# Substitutions in an antibody Fv against a VOC family protein

The surface this Fv covered, on a VOC family protein from Actinomycetota, was a stretch of β-strands and adjoining loops, with aromatic and methionine side chains lying among polar and charged ones.

Target sequence: MHFEIPAQDTTRAQKFYKDMFGWEFQPFEGPTEYNMARISESAGAAVFPSEPGAIRVVFDVDDINAGAAKLRDAGGEADDPQPVPSMGWFVTGKDTEGNSIGLWQNDSSAPGPS

Starting Fv: VH: QVQLQESGPGLVKPSETLSLTCTVSGFSVSFRFLHWVRQAPGKGLEWLGVIYQHIPGSYNTPFTSRLTISVDTSKNQFSLKLSSVTAADTAVYYCARNENIPIDHWGQGTLVTVSS VL: EIVLTQSPDFQSVTPKEKVTITCRASQSVDDYLHWYQQKPDQSPKLLIKHASTLESGIPSRFSGSGSGTDFTLTINSLEAEDAATYYCQQSYSSRWTFGQGTKLEIK

Modelled complex:
């Protein structure tokens, strides 16, 4: 399980979570700033620059296509799976209340963008 | 208890792809920062890159076009592929991890020689 | 890129002496500076994290200090098994870097 935390000031947000819970964020190189912390044996958190908004929860799934289909069958919304090269597949979706959620499948054979 | 072990060919021909696997035990590759670091004979440590979950890997600048780090959670492994190798890529390759900053466990290292 | 410069590159030392190794960063890394020990033909081992925090299981004769750009690793009362190469490493940026290393040998 992974939490994506929007922040207007990512330095201030990282300090808040470090002071509160001891989370240590490690920056990753990418098109946008993304700072990652391991928060438990089964959960991580990210702080990224964004307008104020809700924290997004990202759920790990064994099969991204089955996960997306199940999300739609349960009354949610799911975009088509998108590959992240050599890492896995991501689905952006919404629950029945309109909250943004994500699905992730680890897959080291995931293709590059076409 | 926590262990990392590198495996792969010790000899690679120039222009080919160097491919290594790190097998871990005592922890899951999930929710861990997984690194590759190398050391040319008689030289210092060189950080190659890191991967974490569904985040695209961060790679050291000289390697951004040649290096891929990937994770296989079902096998509890992560891997390195370095394309278009030359003699300058001859080194001991270490896999490593951190769950908090910084790297807290290293593999034993494996020597890879790039030679005709 | 953040360059870490260690001093000295090499030092021959006598047991029971105090040894000081320095690491200078090309820009501030706050306290995101760590120290590793590497004995011959072995993998590196974490000694000090966040400039001054001793890693569990590391002897108390090792200590670290500094913040920003200037950092120091100190070995009080050197022992023969401390003959190794020592590296500083920064985790402040998304691209981690190591210092060039400081080799300690026993006289």

All structures and binding effects here were computed, so read them as predictions rather than measurements. H: and L: mark the binder's heavy and light chains, and unprefixed residues belong to the target. Numbering is sequential along each chain. Each variant was compared with the parent sequence, meaning the best design up to that point.

## H:N100Q + L:H50F + L:S93A

The predicted outcome of H:N100Q + L:H50F + L:S93A was no real change in binding, so the parent sequence stayed. L:H50 in CDR-L2 had hydrogen-bonded to E24, which a phenylalanine side chain cannot do, while H:N100 and L:S93 had only grazed E24 and P27. The variant could not be placed reliably, leaving the tolerance unexplained.

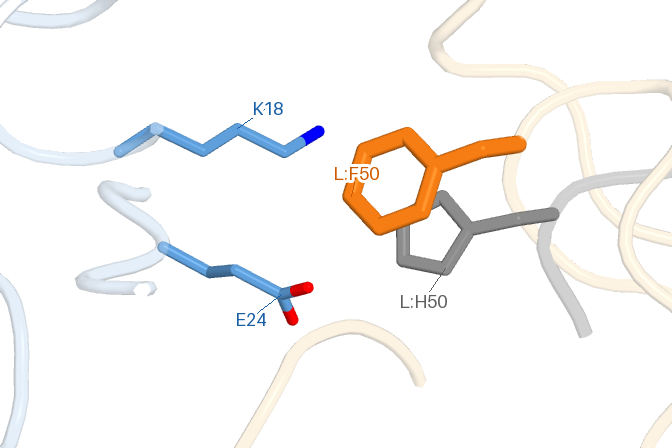
L:H50F near K18 and E24, with the old side chain gray, the new one orange and target residues blue. Dashes in these pictures mark polar contacts in a single prediction; the discussion ignores those that don't recur across predictions.

## H:F33H + H:Y52I + H:Q53M

H:F33H + H:Y52I + H:Q53M reduced predicted binding and was dropped. The rings of H:F33 (CDR-H1) and H:Y52 (CDR-H2) had both rested against F28 and M36, whereas H:Q53 made only glancing contacts. No dependable structure emerged, but disrupted aromatic packing was a plausible cause.

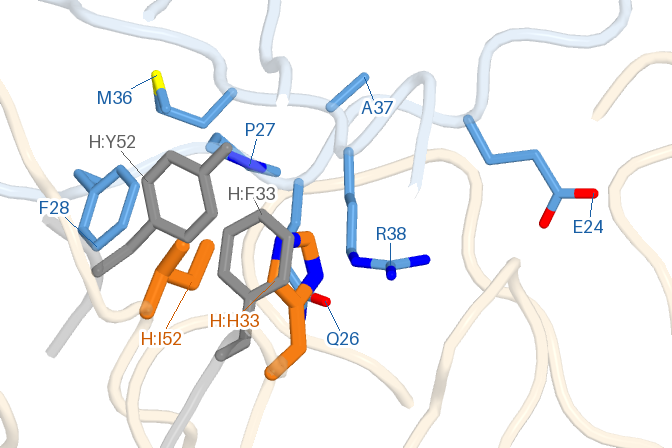
H:F33H and H:Y52I beside Q26, F28 and M36.

## H:G57H + H:E99D

With H:G57H + H:E99D, modeled target engagement was comparable to that of the parent sequence, which was retained. H:57 in CDR-H2 went from brushing E29 and M87 to brushing E4 and R56, and the shorter H:D99 in CDR-H3 hardly reached R38. H:H54 traded its packing against H2 and W104 for a hydrogen bond to D60, one of several shifts that may have canceled out.

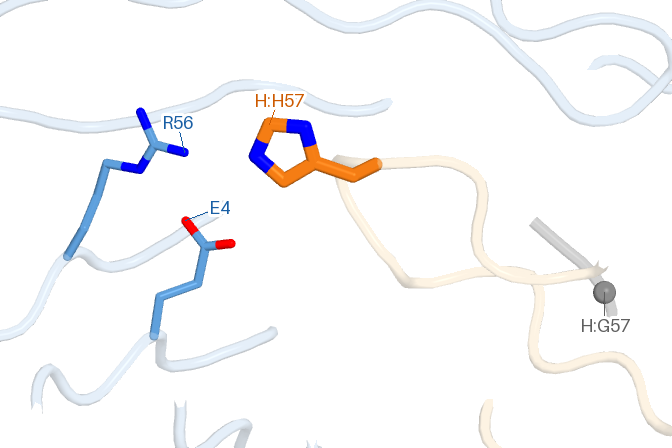
H:G57H near E4 and R56, with the old binder laid onto the new pose.

## H:H54L + H:I101T + H:D104A

Predicted affinity after H:H54L + H:I101T + H:D104A stood below that of the parent sequence. H:H54 in CDR-H2 had lain against H2 and W104. In CDR-H3, H:I101 had contacted Q26 and made a backbone hydrogen bond to E24, while H:D104 had no steady target contact. The variant's placement was uncertain, and no single substitution could be blamed.

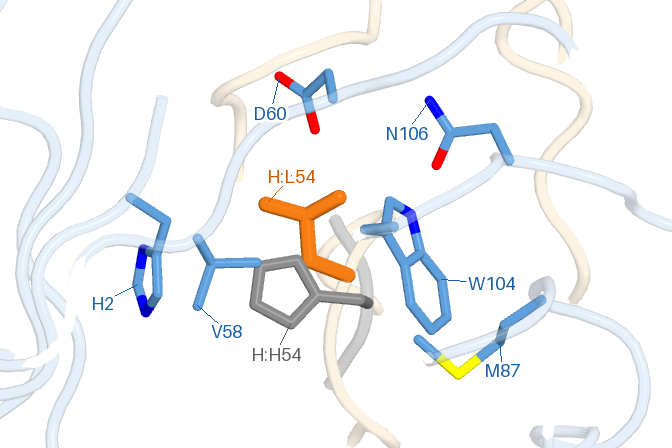
H:H54L near H2, V58 and W104, with the variant laid onto the earlier design's pose.

## H:H54L

The outcome of H:H54L alone was a predicted gain in binding, and it became the parent sequence. Leucine kept the contacts with H2 and W104 and added V58 and F90, so a nonpolar side chain apparently suited this largely hydrophobic patch. H:E99 also gained a salt bridge to R38. The previous loss therefore probably involved H:I101T, H:D104A or both.

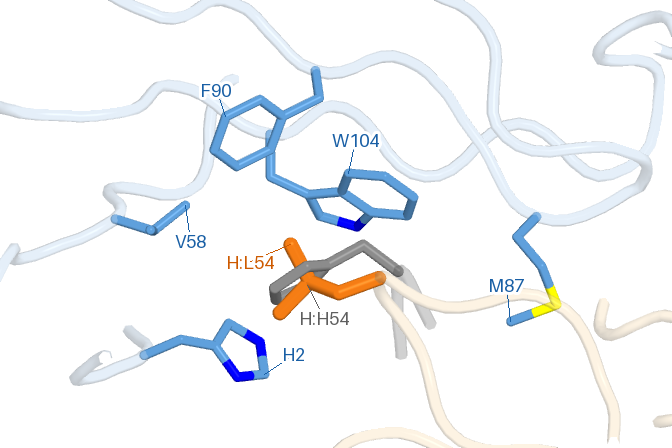
H:H54L among H2, V58, F90 and W104.

## H:L54T + L:S94R + L:W96Y

H:L54T + L:S94R + L:W96Y sharply reduced predicted binding. Threonine offered less nonpolar surface than H:L54. In CDR-L3, bulky arginine replaced a serine that had fitted against P27, F28 and E29, and a smaller ring replaced the tryptophan against Q26. Any of these could have hurt, and the binding mode was unresolved.

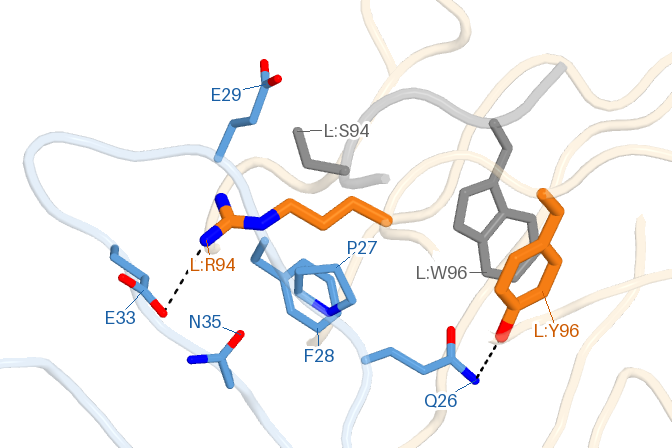
L:S94R and L:W96Y beside Q26, P27, F28 and E29.

## H:L54H + L:S93T

Modeled engagement with H:L54H + L:S93T was reduced relative to the parent sequence. The restored histidine only skimmed M87, giving up leucine's contacts with H2, V58, F90 and W104, and H:P56 lost V84. L:93 grazed P27 either way, making H:L54H the likelier cause.

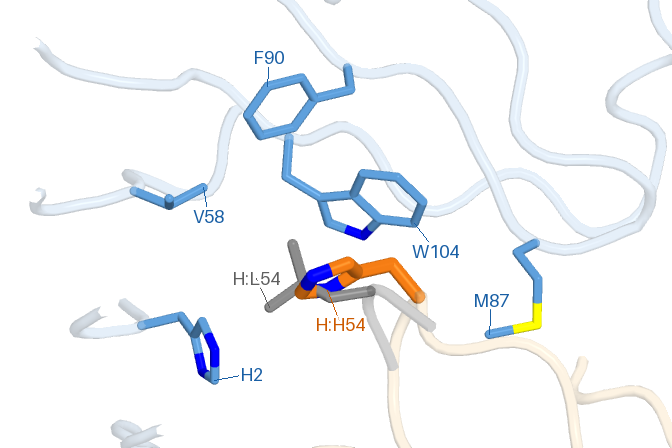
H:L54H with H2, V58, M87, F90 and W104.

## H:F31Y + H:R32T + H:N100D

Computed affinity after H:F31Y + H:R32T + H:N100D stood above that of the parent sequence, and all three were carried forward. In CDR-H1, H:Y31 kept the backbone hydrogen bond to R38, packed more broadly along E41 to G44, and added hydrogen bonds to D60 and the M1 backbone. H:R32T removed a positive charge near R38 at the cost of a salt bridge to E41. H:D100 brought a negative charge close to E24, so the gain may have concealed a penalty.

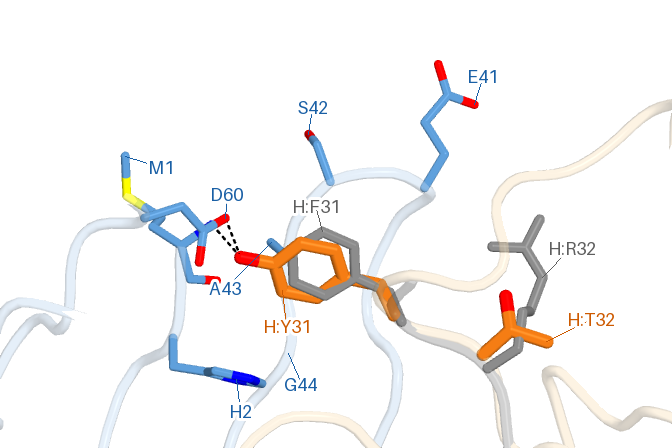
H:F31Y and H:R32T near M1, E41, S42, A43 and D60.

## H:N98Q + H:I101T

The outcome of H:N98Q + H:I101T, both in CDR-H3, was a predicted loss of binding. H:Q98 preserved the hydrogen bond to Q26. H:T101, however, lost isoleucine's packing against E24 and Q26 and its backbone hydrogen bond to E24. The larger side chain may have held that backbone in position.

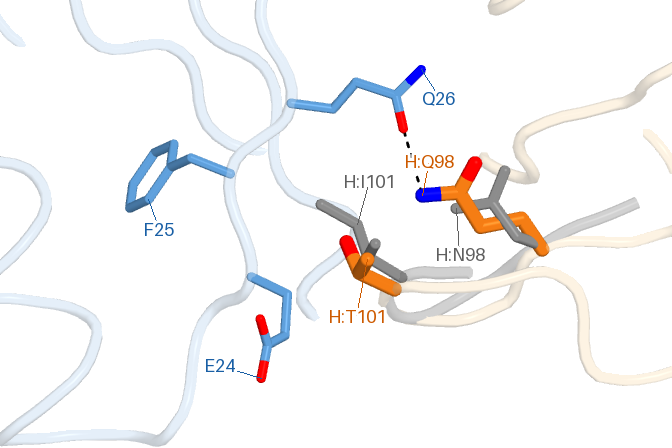
H:N98Q and H:I101T beside E24, F25 and Q26.

## H:L54G

H:L54G reduced predicted binding relative to the parent sequence. Leucine had nestled against H2, F90 and W104, while glycine made only faint contact with W104 and N106. Neighboring H:Q53 also lost its packing against W104. As with histidine, the likely problem was poorer coverage of the hydrophobic patch.

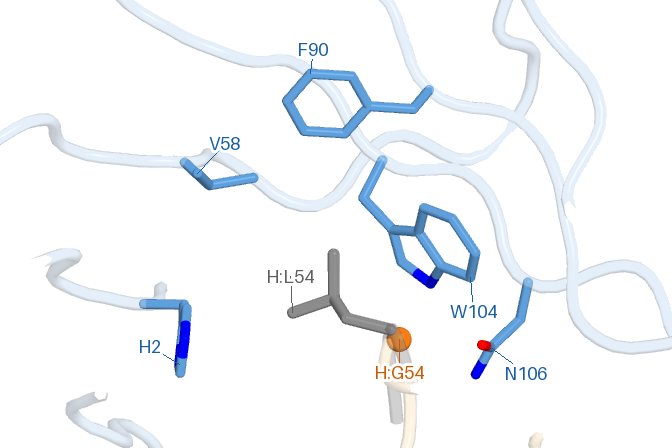
H:L54G near H2, F90, W104 and N106.

## H:F33S + H:I51R + H:D100G

With H:F33S + H:I51R + H:D100G, modeled engagement was greatly reduced. H:F33 had spanned Q26, F28, M36 and A37, and H:I51 in CDR-H2 had leaned on M87. No reliable complex was obtained, but making both positions polar plausibly outweighed any relief from removing the charge near E24.

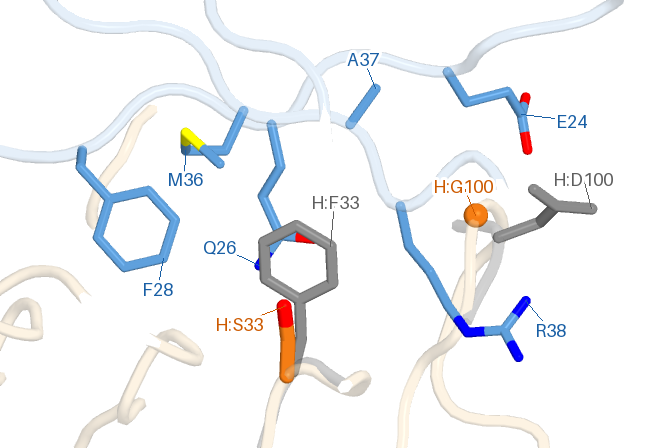
H:F33S and H:D100G near E24, Q26, F28 and M36, with the variant laid onto the earlier design's pose.

## H:F33M

Predicted affinity after H:F33M stood far below that of the parent sequence. Although the new contacts were uncertain, this single substitution showed that hydrophobicity was not enough. Flexible methionine presumably could not replace a flat ring against Q26, F28, M36 and A37.

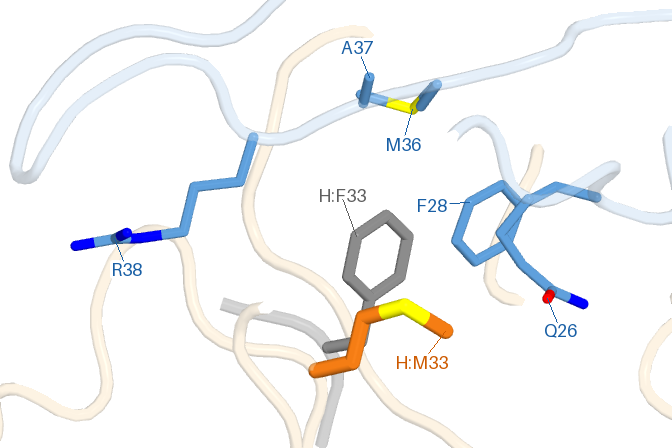
H:F33M beside Q26, F28, M36 and A37.

## H:Y31F

The outcome of H:Y31F was a large predicted loss of binding. Removing just the hydroxyl eliminated the hydrogen bonds to D60 and the M1 backbone, while the backbone bond to R38 survived. H:Q53 also lost W104 and H:L54 lost F90, suggesting that in this background the tyrosine helped seat CDR-H2 as well.

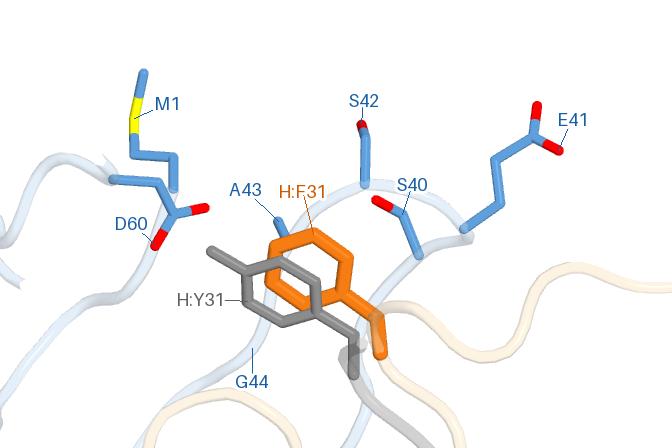
H:Y31F near M1, E41, S42, A43 and D60.

## H:F33W + H:I101Y

H:F33W + H:I101Y greatly reduced predicted binding. Both substitutions enlarged side chains that had sat against Q26, with H:I101 also holding E24. Crowding was a reasonable guess, though the modeled complex was too uncertain to confirm it.

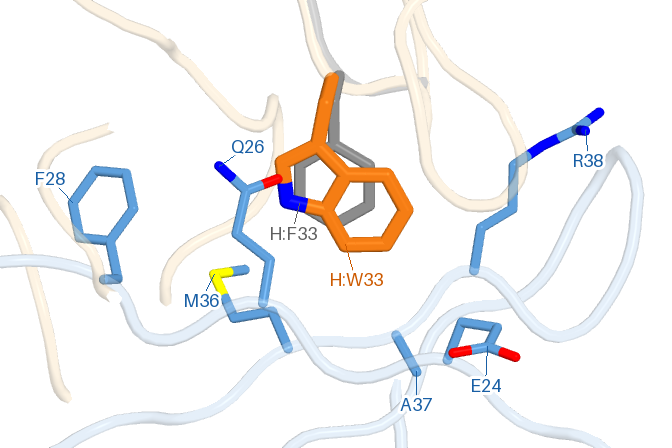
H:F33W with E24, Q26, F28 and M36.

## H:F33W + H:I51L

Modeled engagement with H:F33W + H:I51L fell far short of the parent sequence's, with no trustworthy placement. H:I51L was a conservative change beside M87, though not necessarily harmless. Since both H:F33W variants fared badly, tryptophan was probably too large for the space by F28 and M36.

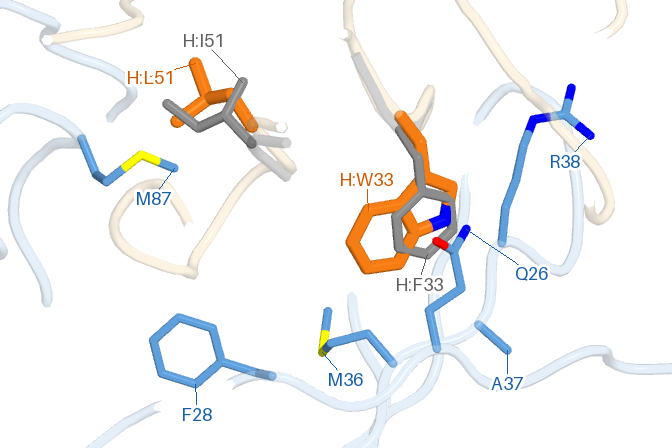
H:F33W and H:I51L near F28, M36 and M87.

## H:Q53E + H:D100K

Predicted affinity after H:Q53E + H:D100K stood far above that of the parent sequence, and both were kept. H:K100 removed the like-charge pairing with E24, lay against that residue and hydrogen-bonded to the G22 backbone. H:E53 kept W104 and gained H2, but gave up hydrogen bonds to D60 and N106 and put its charge near D60. New hydrogen bonds also linked H:Y52 to H2 and H:Y31 to the S42 backbone. The lysine's chemistry was easier to rationalize, but neither substitution was tested alone.

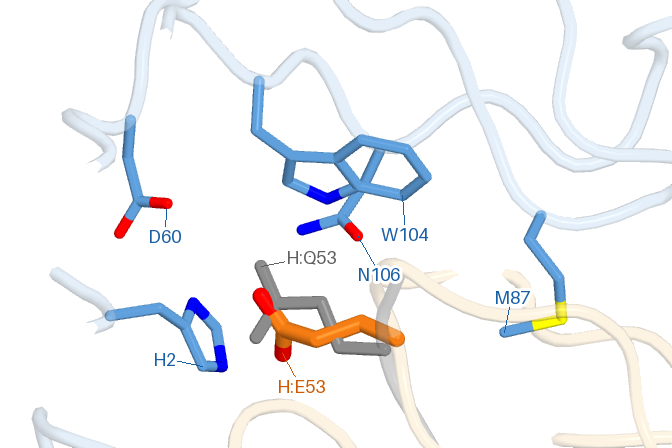
H:Q53E among H2, D60, W104 and N106.

## The resulting Fv

The best design carried H:F31Y + H:R32T + H:Q53E + H:H54L + H:N100K. It was predicted to bind far better than the starting Fv, with a confidently modeled interface.

Final Fv: VH: QVQLQESGPGLVKPSETLSLTCTVSGFSVSYTFLHWVRQAPGKGLEWLGVIYELIPGSYNTPFTSRLTISVDTSKNQFSLKLSSVTAADTAVYYCARNEKIPIDHWGQGTLVTVSS VL: EIVLTQSPDFQSVTPKEKVTITCRASQSVDDYLHWYQQKPDQSPKLLIKHASTLESGIPSRFSGSGSGTDFTLTINSLEAEDAATYYCQQSYSSRWTFGQGTKLEIK

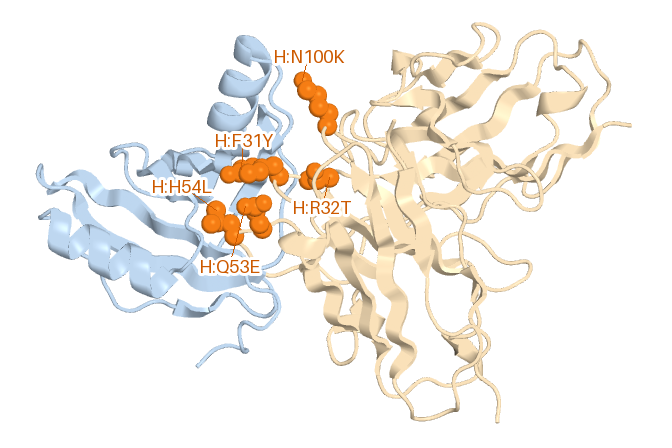
The whole final complex, with the target pale blue, the binder pale orange and side chains that differ from the start as orange spheres.

## What this target wanted from a binder

The predictions most clearly favored three side chains, each tested by a single substitution: tyrosine at H:31 to hydrogen-bond with M1 and D60, phenylalanine at H:33 against F28 and M36, and leucine at H:54 against H2, F90 and W104.

On the weaker evidence of combined substitutions, they favored isoleucine at H:101 along E24 and Q26, and lysine at H:100 near E24 together with glutamate at H:53. H:Y52, L:S94 and L:W96 covered the stretch from Q26 to E29, and variants that replaced them fared worse.

The predictions argued against removing the H:31 hydroxyl, putting a smaller, larger or more flexible residue at H:33, and using glycine or a polar residue at H:54. Threonine or tyrosine at H:101 and a negative charge beside E24 also looked worth avoiding, though less certainly.